Side-chain substitutions in a nanobody against a bacterial monooxygenase

We begin with a nanobody modelled against a helical stretch and a neighbouring strand of its target, the antibiotic biosynthesis monooxygenase from a Sphingobacteriaceae bacterium. Every structure and binding verdict here comes from computation, not experiment.

The target: MLNVIAKVTAKTDQIEAVKAGLLTVIEPTRREEGCISYELHQDIKDKNIFFFYENWDSLHHLEEHRLKPHMVELGHQIKDLLEHHMEVNLMDKL

The starting design: QVQLQESGGGLVQAGGSLRLSCAASGTISILRSAGWYRQAPGKEREFVATILSDGSTKYADSVKGRFTISRDNAKNTVYLQMNSLKPEDTAVYYCAVWALLLNPSGTYQDYWGQGTQVTVSS

Predicted structure:
Amino acid sequence: MLNVIAKVTAKTDQIEAVKAGLLTVIEPTRREEGCISYELHQDIKDKNIFFFYENWDSLHHLEEHRLKPHMVELGHQIKDLLEHHMEVNLMDKL
Amino acid sequence: QVQLQESGGGLVQAGGSLRLSCAASGTISILRSAGWYRQAPGKEREFVATILSDGSTKYADSVKGRFTISRDNAKNTVYLQMNSLKPEDTAVYYCAVWALLLNPSGTYQDYWGQGTQVTVSS
Repeated sequence: MLNVIAKVTAKTDQIEAVKAGLLTVIEPTRREEGCISYELHQDIKDKNIFFFYENWDSLHHLEEHRLKPHMVELGHQIKDLLEHHMEVNLMDKL
Repeated sequence: QVQLQESGGGLVQAGGSLRLSCAASGTISILRSAGWYRQAPGKEREFVATILSDGSTKYADSVKGRFTISRDNAKNTVYLQMNSLKPEDTAVYYCAVWALLLNPSGTYQDYWGQGTQVTVSS
């Protein structure tokens, strides 16, 4: 089991556009092979910050996920709407 | 910071071959997965091929048997060998990678190239 946090930082004038885009990938991702859980959260104070909390069966499944059509389309939709690239951490549960 | 440089596009007659290259530069520690996508005029971008860190590959049905994706990890370069080209293969071809950076954050990021034009004449 692979634990993942992905942090998305929207430009402050693009929050709703980024949120709308991020919401579109939740259900397609949950249907992917090897997706155990996939949850989107928004920071309470800094509304331009979003987190995906993810669990995957393996790194192989995560690598496939990053290049799925819905993720590729999301990337193109939001690339100019972010302060910087999405930040992804791979983690082990202690 | 990672930059992707695509090359190898151009004009070719139907039945010909081209080899696309996508060189990833900058502070990459690990190149995890990579893929090729294409967009023809007036159409949506479509999946062509992917290669994962374990060597697994996947292809769109329209290119199976004609196109081969490969990678050279020592050069952080991804290739698309395109054989038996058809006019319907005419498109701008984009590479994408998911890679770990050496920067202080040490996080994985997605990168896209600028695209290279492939034109197949009949």

Numbering runs sequentially along each chain, without an antibody scheme. The binder's CDR1 and CDR2 gather around the target's E63, while framework residues Y37 and R45 reach the target's L67, V72 and H76. In CDR3, W98 lies between helix and strand, and Y108 pairs backbone to backbone with the target's V88.

1. Our first variant, D110N, is predicted to bind better than the starting design. In CDR3, aspartate forms a salt bridge with the target's R66, whereas asparagine hydrogen-bonds to both its side chain and its backbone. An amide can donate as well as accept, which may outweigh losing the charge pair and the backbone bond of binder Y108. This becomes the current lead.

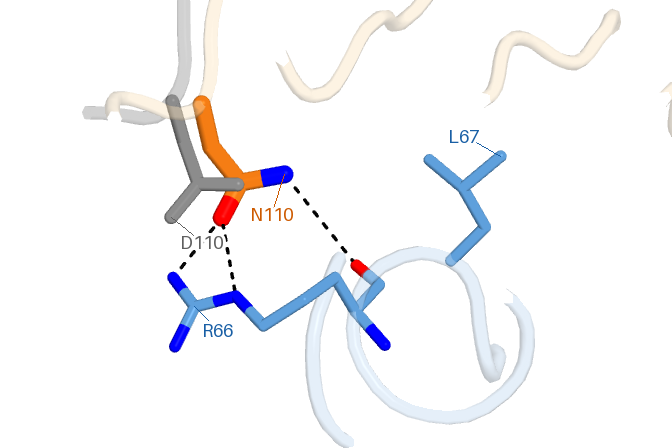
D110N beside target R66 and L67, with the old side chain gray, the new one orange and target residues blue. In every panel, a dashed line is a polar contact in that particular model; some don't hold up in repeat predictions, and the text doesn't count them.

2. With A34T/N110S, predicted binding is reduced. CDR1 position 34 only grazes the target's L67 either way. Serine at 110 keeps a hydrogen bond to the target's R66 but misses its backbone, perhaps for lack of reach, though we cannot separate the two substitutions. The current lead stays.

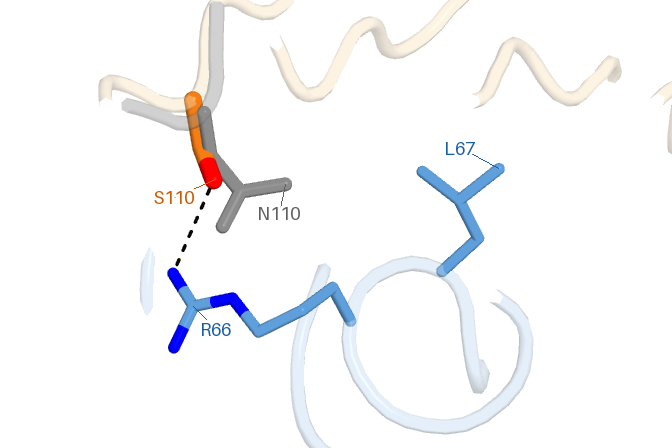
N110S with target R66 and L67.

3. W98P is predicted to weaken binding sharply. The tryptophan rests against the target's L62, E63, R66 and L90. With proline, the binder cannot be placed reliably, so we have no new contacts to read. Losing a broad aromatic surface and constraining the CDR3 backbone are both plausible causes, and we leave proline behind.

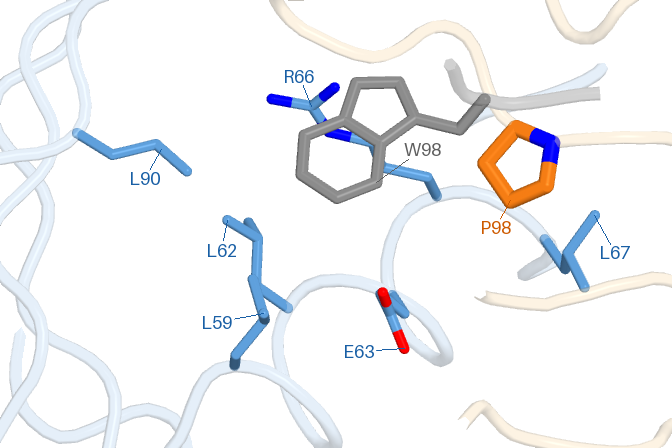
W98P with target L59, L62, E63, R66, L67 and L90.

4. Next, Y108F is expected to reduce affinity. Without its hydroxyl, this CDR3 ring still meets L90 on the target's strand but leaves V88. Binder R32 and S33 also lose contacts with the target's E63, suggesting a shift in seating that a new contact between binder Y111 and target H85 does not repay. We keep tyrosine.

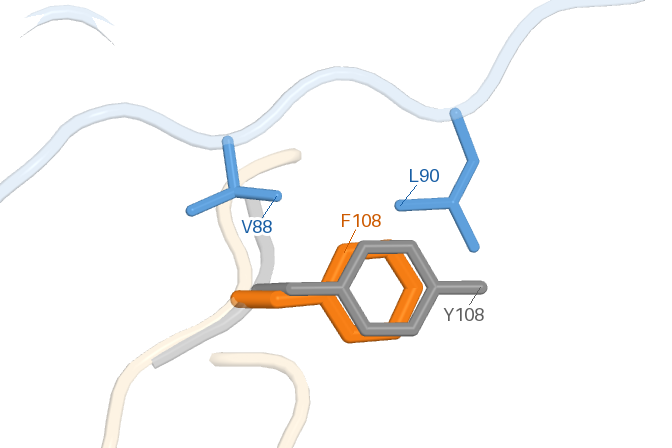
Y108F beside target V88 and L90.

5. The pair W98F/Q109T is predicted to strengthen binding. Phenylalanine retains the target's L62, R66 and L90 and trades acidic E63 for hydrophobic V88. Threonine, like glutamine, touches the target's H85 and bonds to the M86 backbone. Nearby, binder T107 meets target E87, and binder Y108 recovers its backbone bond. CDR3 seems to fit the strand better, although neither substitution can take the credit alone. Both join D110N in the current lead.

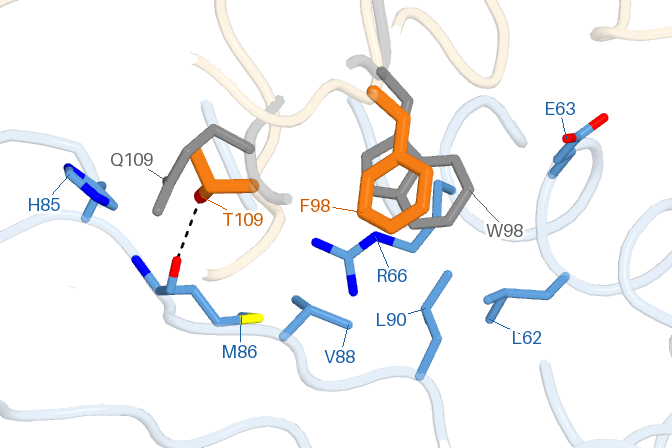
W98F/Q109T with target L62, E63, R66, H85, M86, V88 and L90.

6. Over in CDR2, L52G is predicted to bind far worse. Leucine covers the target's H60, E63 and E64, while glycine scarcely reaches E63. Notice that even polar and charged residues offer carbon surfaces to pack against. Removing the leucine probably leaves a gap over them, and L52 stays.

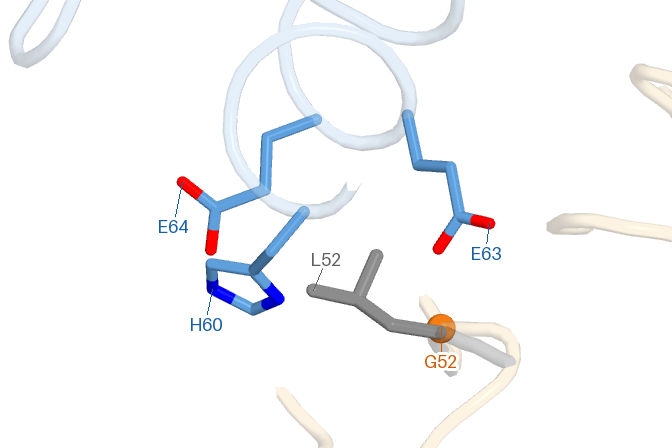
L52G facing target H60, E63 and E64.

7. S105T leaves predicted binding essentially unchanged. Neither side chain makes a lasting contact from this part of CDR3, so the added methyl group apparently has nothing to engage. We do not carry it forward.

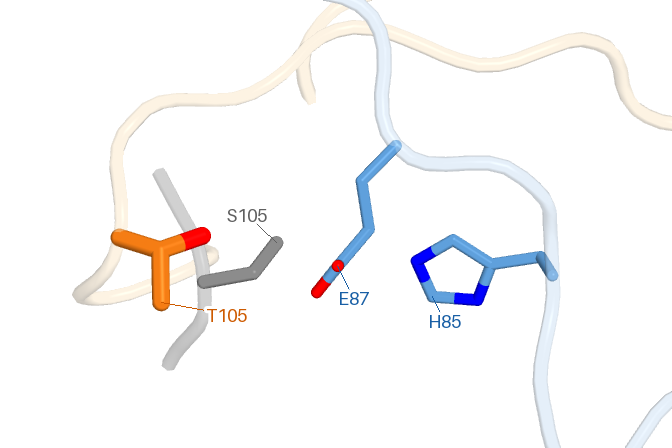
S105T with target H85 and E87.

8. Y111R is predicted to diminish binding. Tyrosine only brushes the target's H85, whereas arginine lies against it and forms a hydrogen bond, and binder R45 gains a salt bridge to target E73. But elsewhere in CDR3, F98 loses the target's V88 and T109 loses its packing against H85. The new contacts may come at the expense of the loop's fit. The current lead stands.

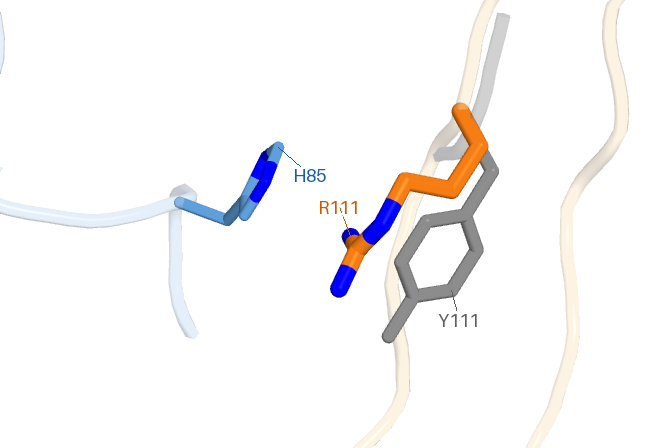
Y111R beside target H85.

9. A99V is expected to enhance affinity. Neither residue at this CDR3 position holds a contact with the target, and binder F98 and W112 lose theirs with target V88 and V72, respectively. So the contacts do not explain the result. Valine's branched side chain might steady the loop, but that is conjecture. A99V joins the current lead.

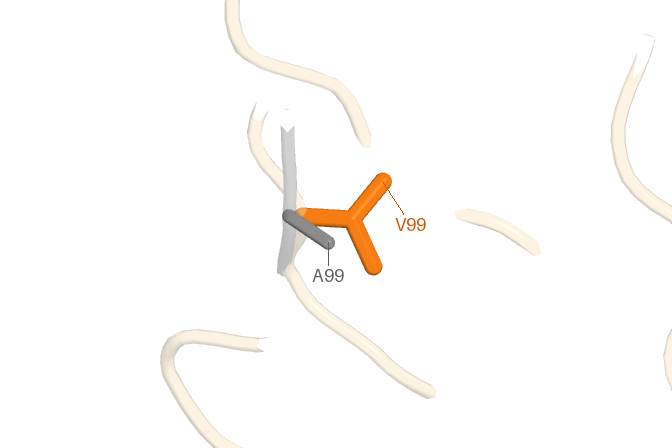
A99V, with no target residue near enough to draw.

10. For L101N, predicted binding is reduced. This CDR3 leucine leans on the target's H85, and the polar asparagine hardly meets it. A nonpolar surface seems the better partner for the histidine ring here, and we retain leucine.

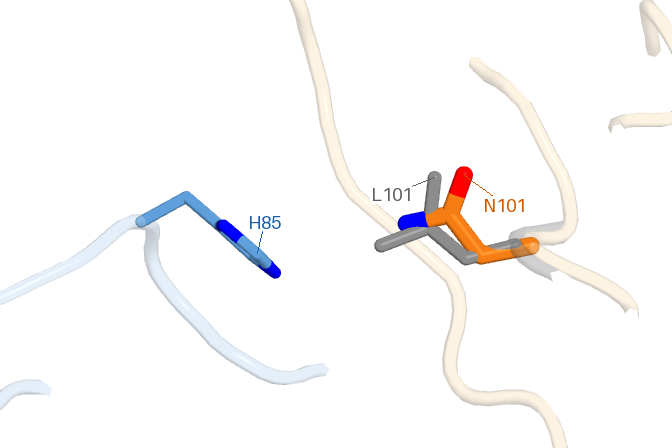
L101N beside target H85.

11. At the same position, L101R is predicted to bind worse than the current lead. Arginine finds no stable contact, and binder T107 loses the target's E87. A short polar side chain and a long charged one both give up packing against target H85, which supports a hydrophobic role for L101. Leucine stays again.

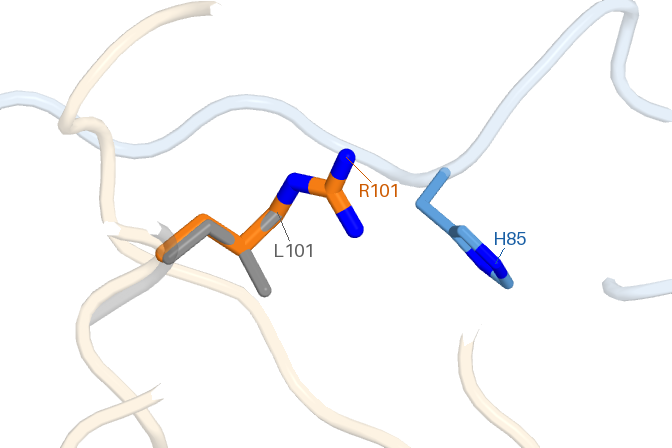
L101R with target H85.

12. In CDR1, G35L makes little difference to predicted binding. Leucine settles against the target's L67, which glycine only skims, but binder T50 and Y37 lose their contacts with that residue. Y37 picks up the target's H76, while binder T107 loses target E87. Gains and losses appear to cancel, and we keep glycine.

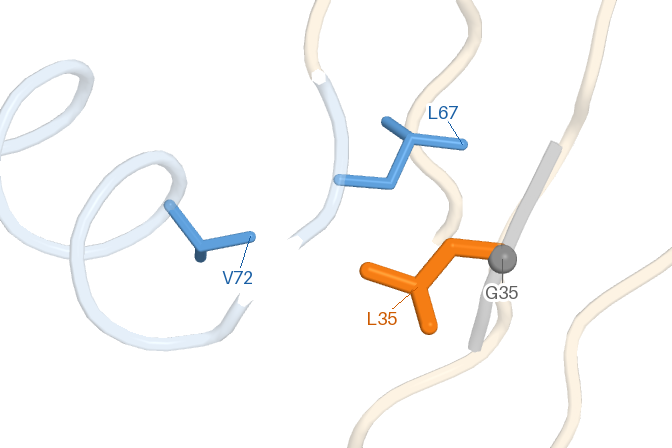
G35L with target L67 and V72.

13. R32Y is expected to reduce affinity greatly. In the current lead, this CDR1 arginine lies along the target's E63 and forms a salt bridge with it. Neutral tyrosine holds no contact, and among other shifts, binder D54 loses its hydrogen bond to target H60. Losing the partner for E63 is the likeliest cost. We keep arginine.

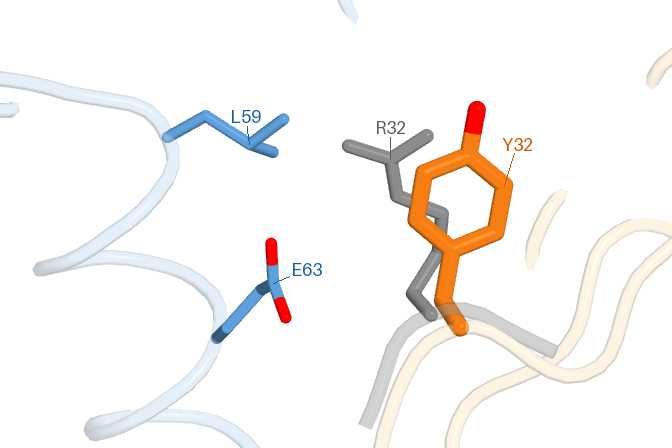
R32Y with target L59 and E63.

14. Combining two earlier substitutions, R32Y/Y108F is predicted to weaken binding severely. Y32 makes only glancing contact with the target's E63. F108 still touches the target's V88 but loses both the backbone bond and the contact with L90, and binder F98 leaves target L62. Each substitution is unfavourable alone, and we see no sign of rescue. Neither is kept.

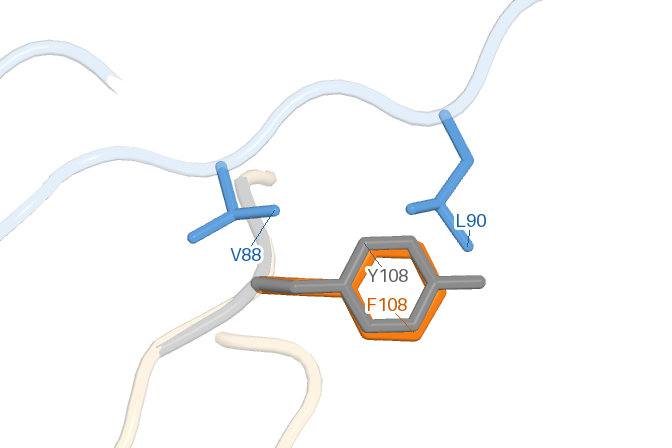
Y108F with target V88 and L90.

15. With R32K/K58E, predicted binding is greatly reduced. In the current lead, R32 and CDR2's K58 form salt bridges with the target's E63 and E64, respectively. The variant has no dependable modelled position. Glutamate at 58 might be repelled by E64, despite the target's nearby K68, and lysine might not reproduce arginine's geometry. We cannot apportion the loss, and we drop both.

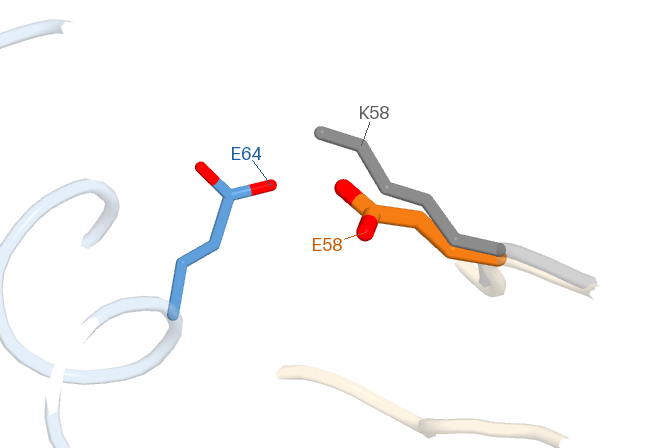
K58E with target E64, the variant overlaid on the earlier design's pose.

16. S29F is predicted to bind about as well as the current lead. This CDR1 position makes no persistent contact as serine or phenylalanine, so the extra hydrophobic surface seems to go unused. Serine stays.

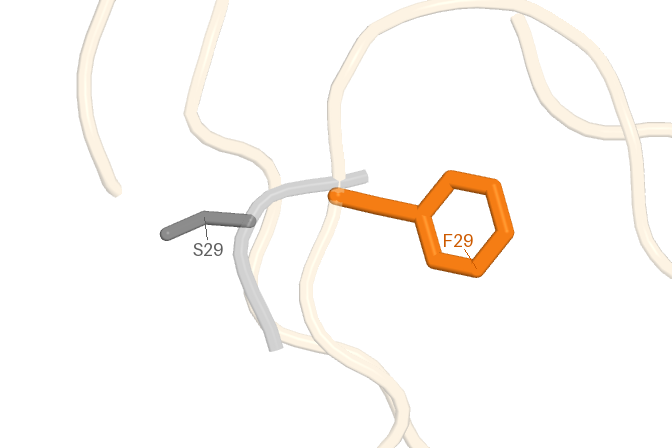
S29F, with no target residue close enough to show.

The best design overall is therefore variant 9, carrying W98F/A99V/Q109T/D110N. It is predicted to bind far better than the starting design, and its interface is modelled with confidence. All four substitutions lie in CDR3.

Its sequence: QVQLQESGGGLVQAGGSLRLSCAASGTISILRSAGWYRQAPGKEREFVATILSDGSTKYADSVKGRFTISRDNAKNTVYLQMNSLKPEDTAVYYCAVFVLLLNPSGTYTNYWGQGTQVTVSS

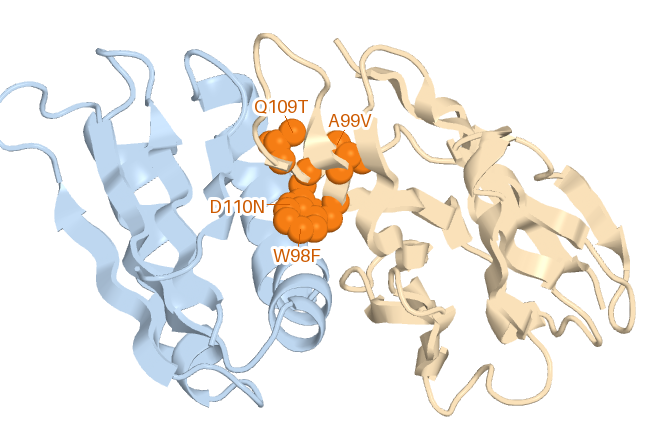
The final complex, with the target pale blue, the binder pale orange and side chains that differ from the start as orange spheres.

So what does this target want from a binder? At its acidic patch, E63 and E64, the predictions favor positive partners, the binder's R32 and K58, with hydrophobic L52 covering the helix and S33 and S53 supplying hydrogen bonds. Framework residues Y37, R45 and W112 extend the interface toward the target's V72 and H76.

In CDR3, they favor an aromatic ring at 98 against the target's L62 and R66, and a neutral amide at 110 that also reaches the R66 backbone. Along the target's H85 to L90, they favor tyrosine at 108 and leucine at 101. F98 and T109 are supported as a pair, and valine at 99 helps without a steady contact of its own.

The predictions argue against proline at 98, glycine at 52, tyrosine at 32, phenylalanine at 108, arginine at 111, polar replacements at 101 and probably an acid at 58. Added bulk at 29, 35 or 105 earns no clear gain. A new contact is best judged together with what its neighbours give up.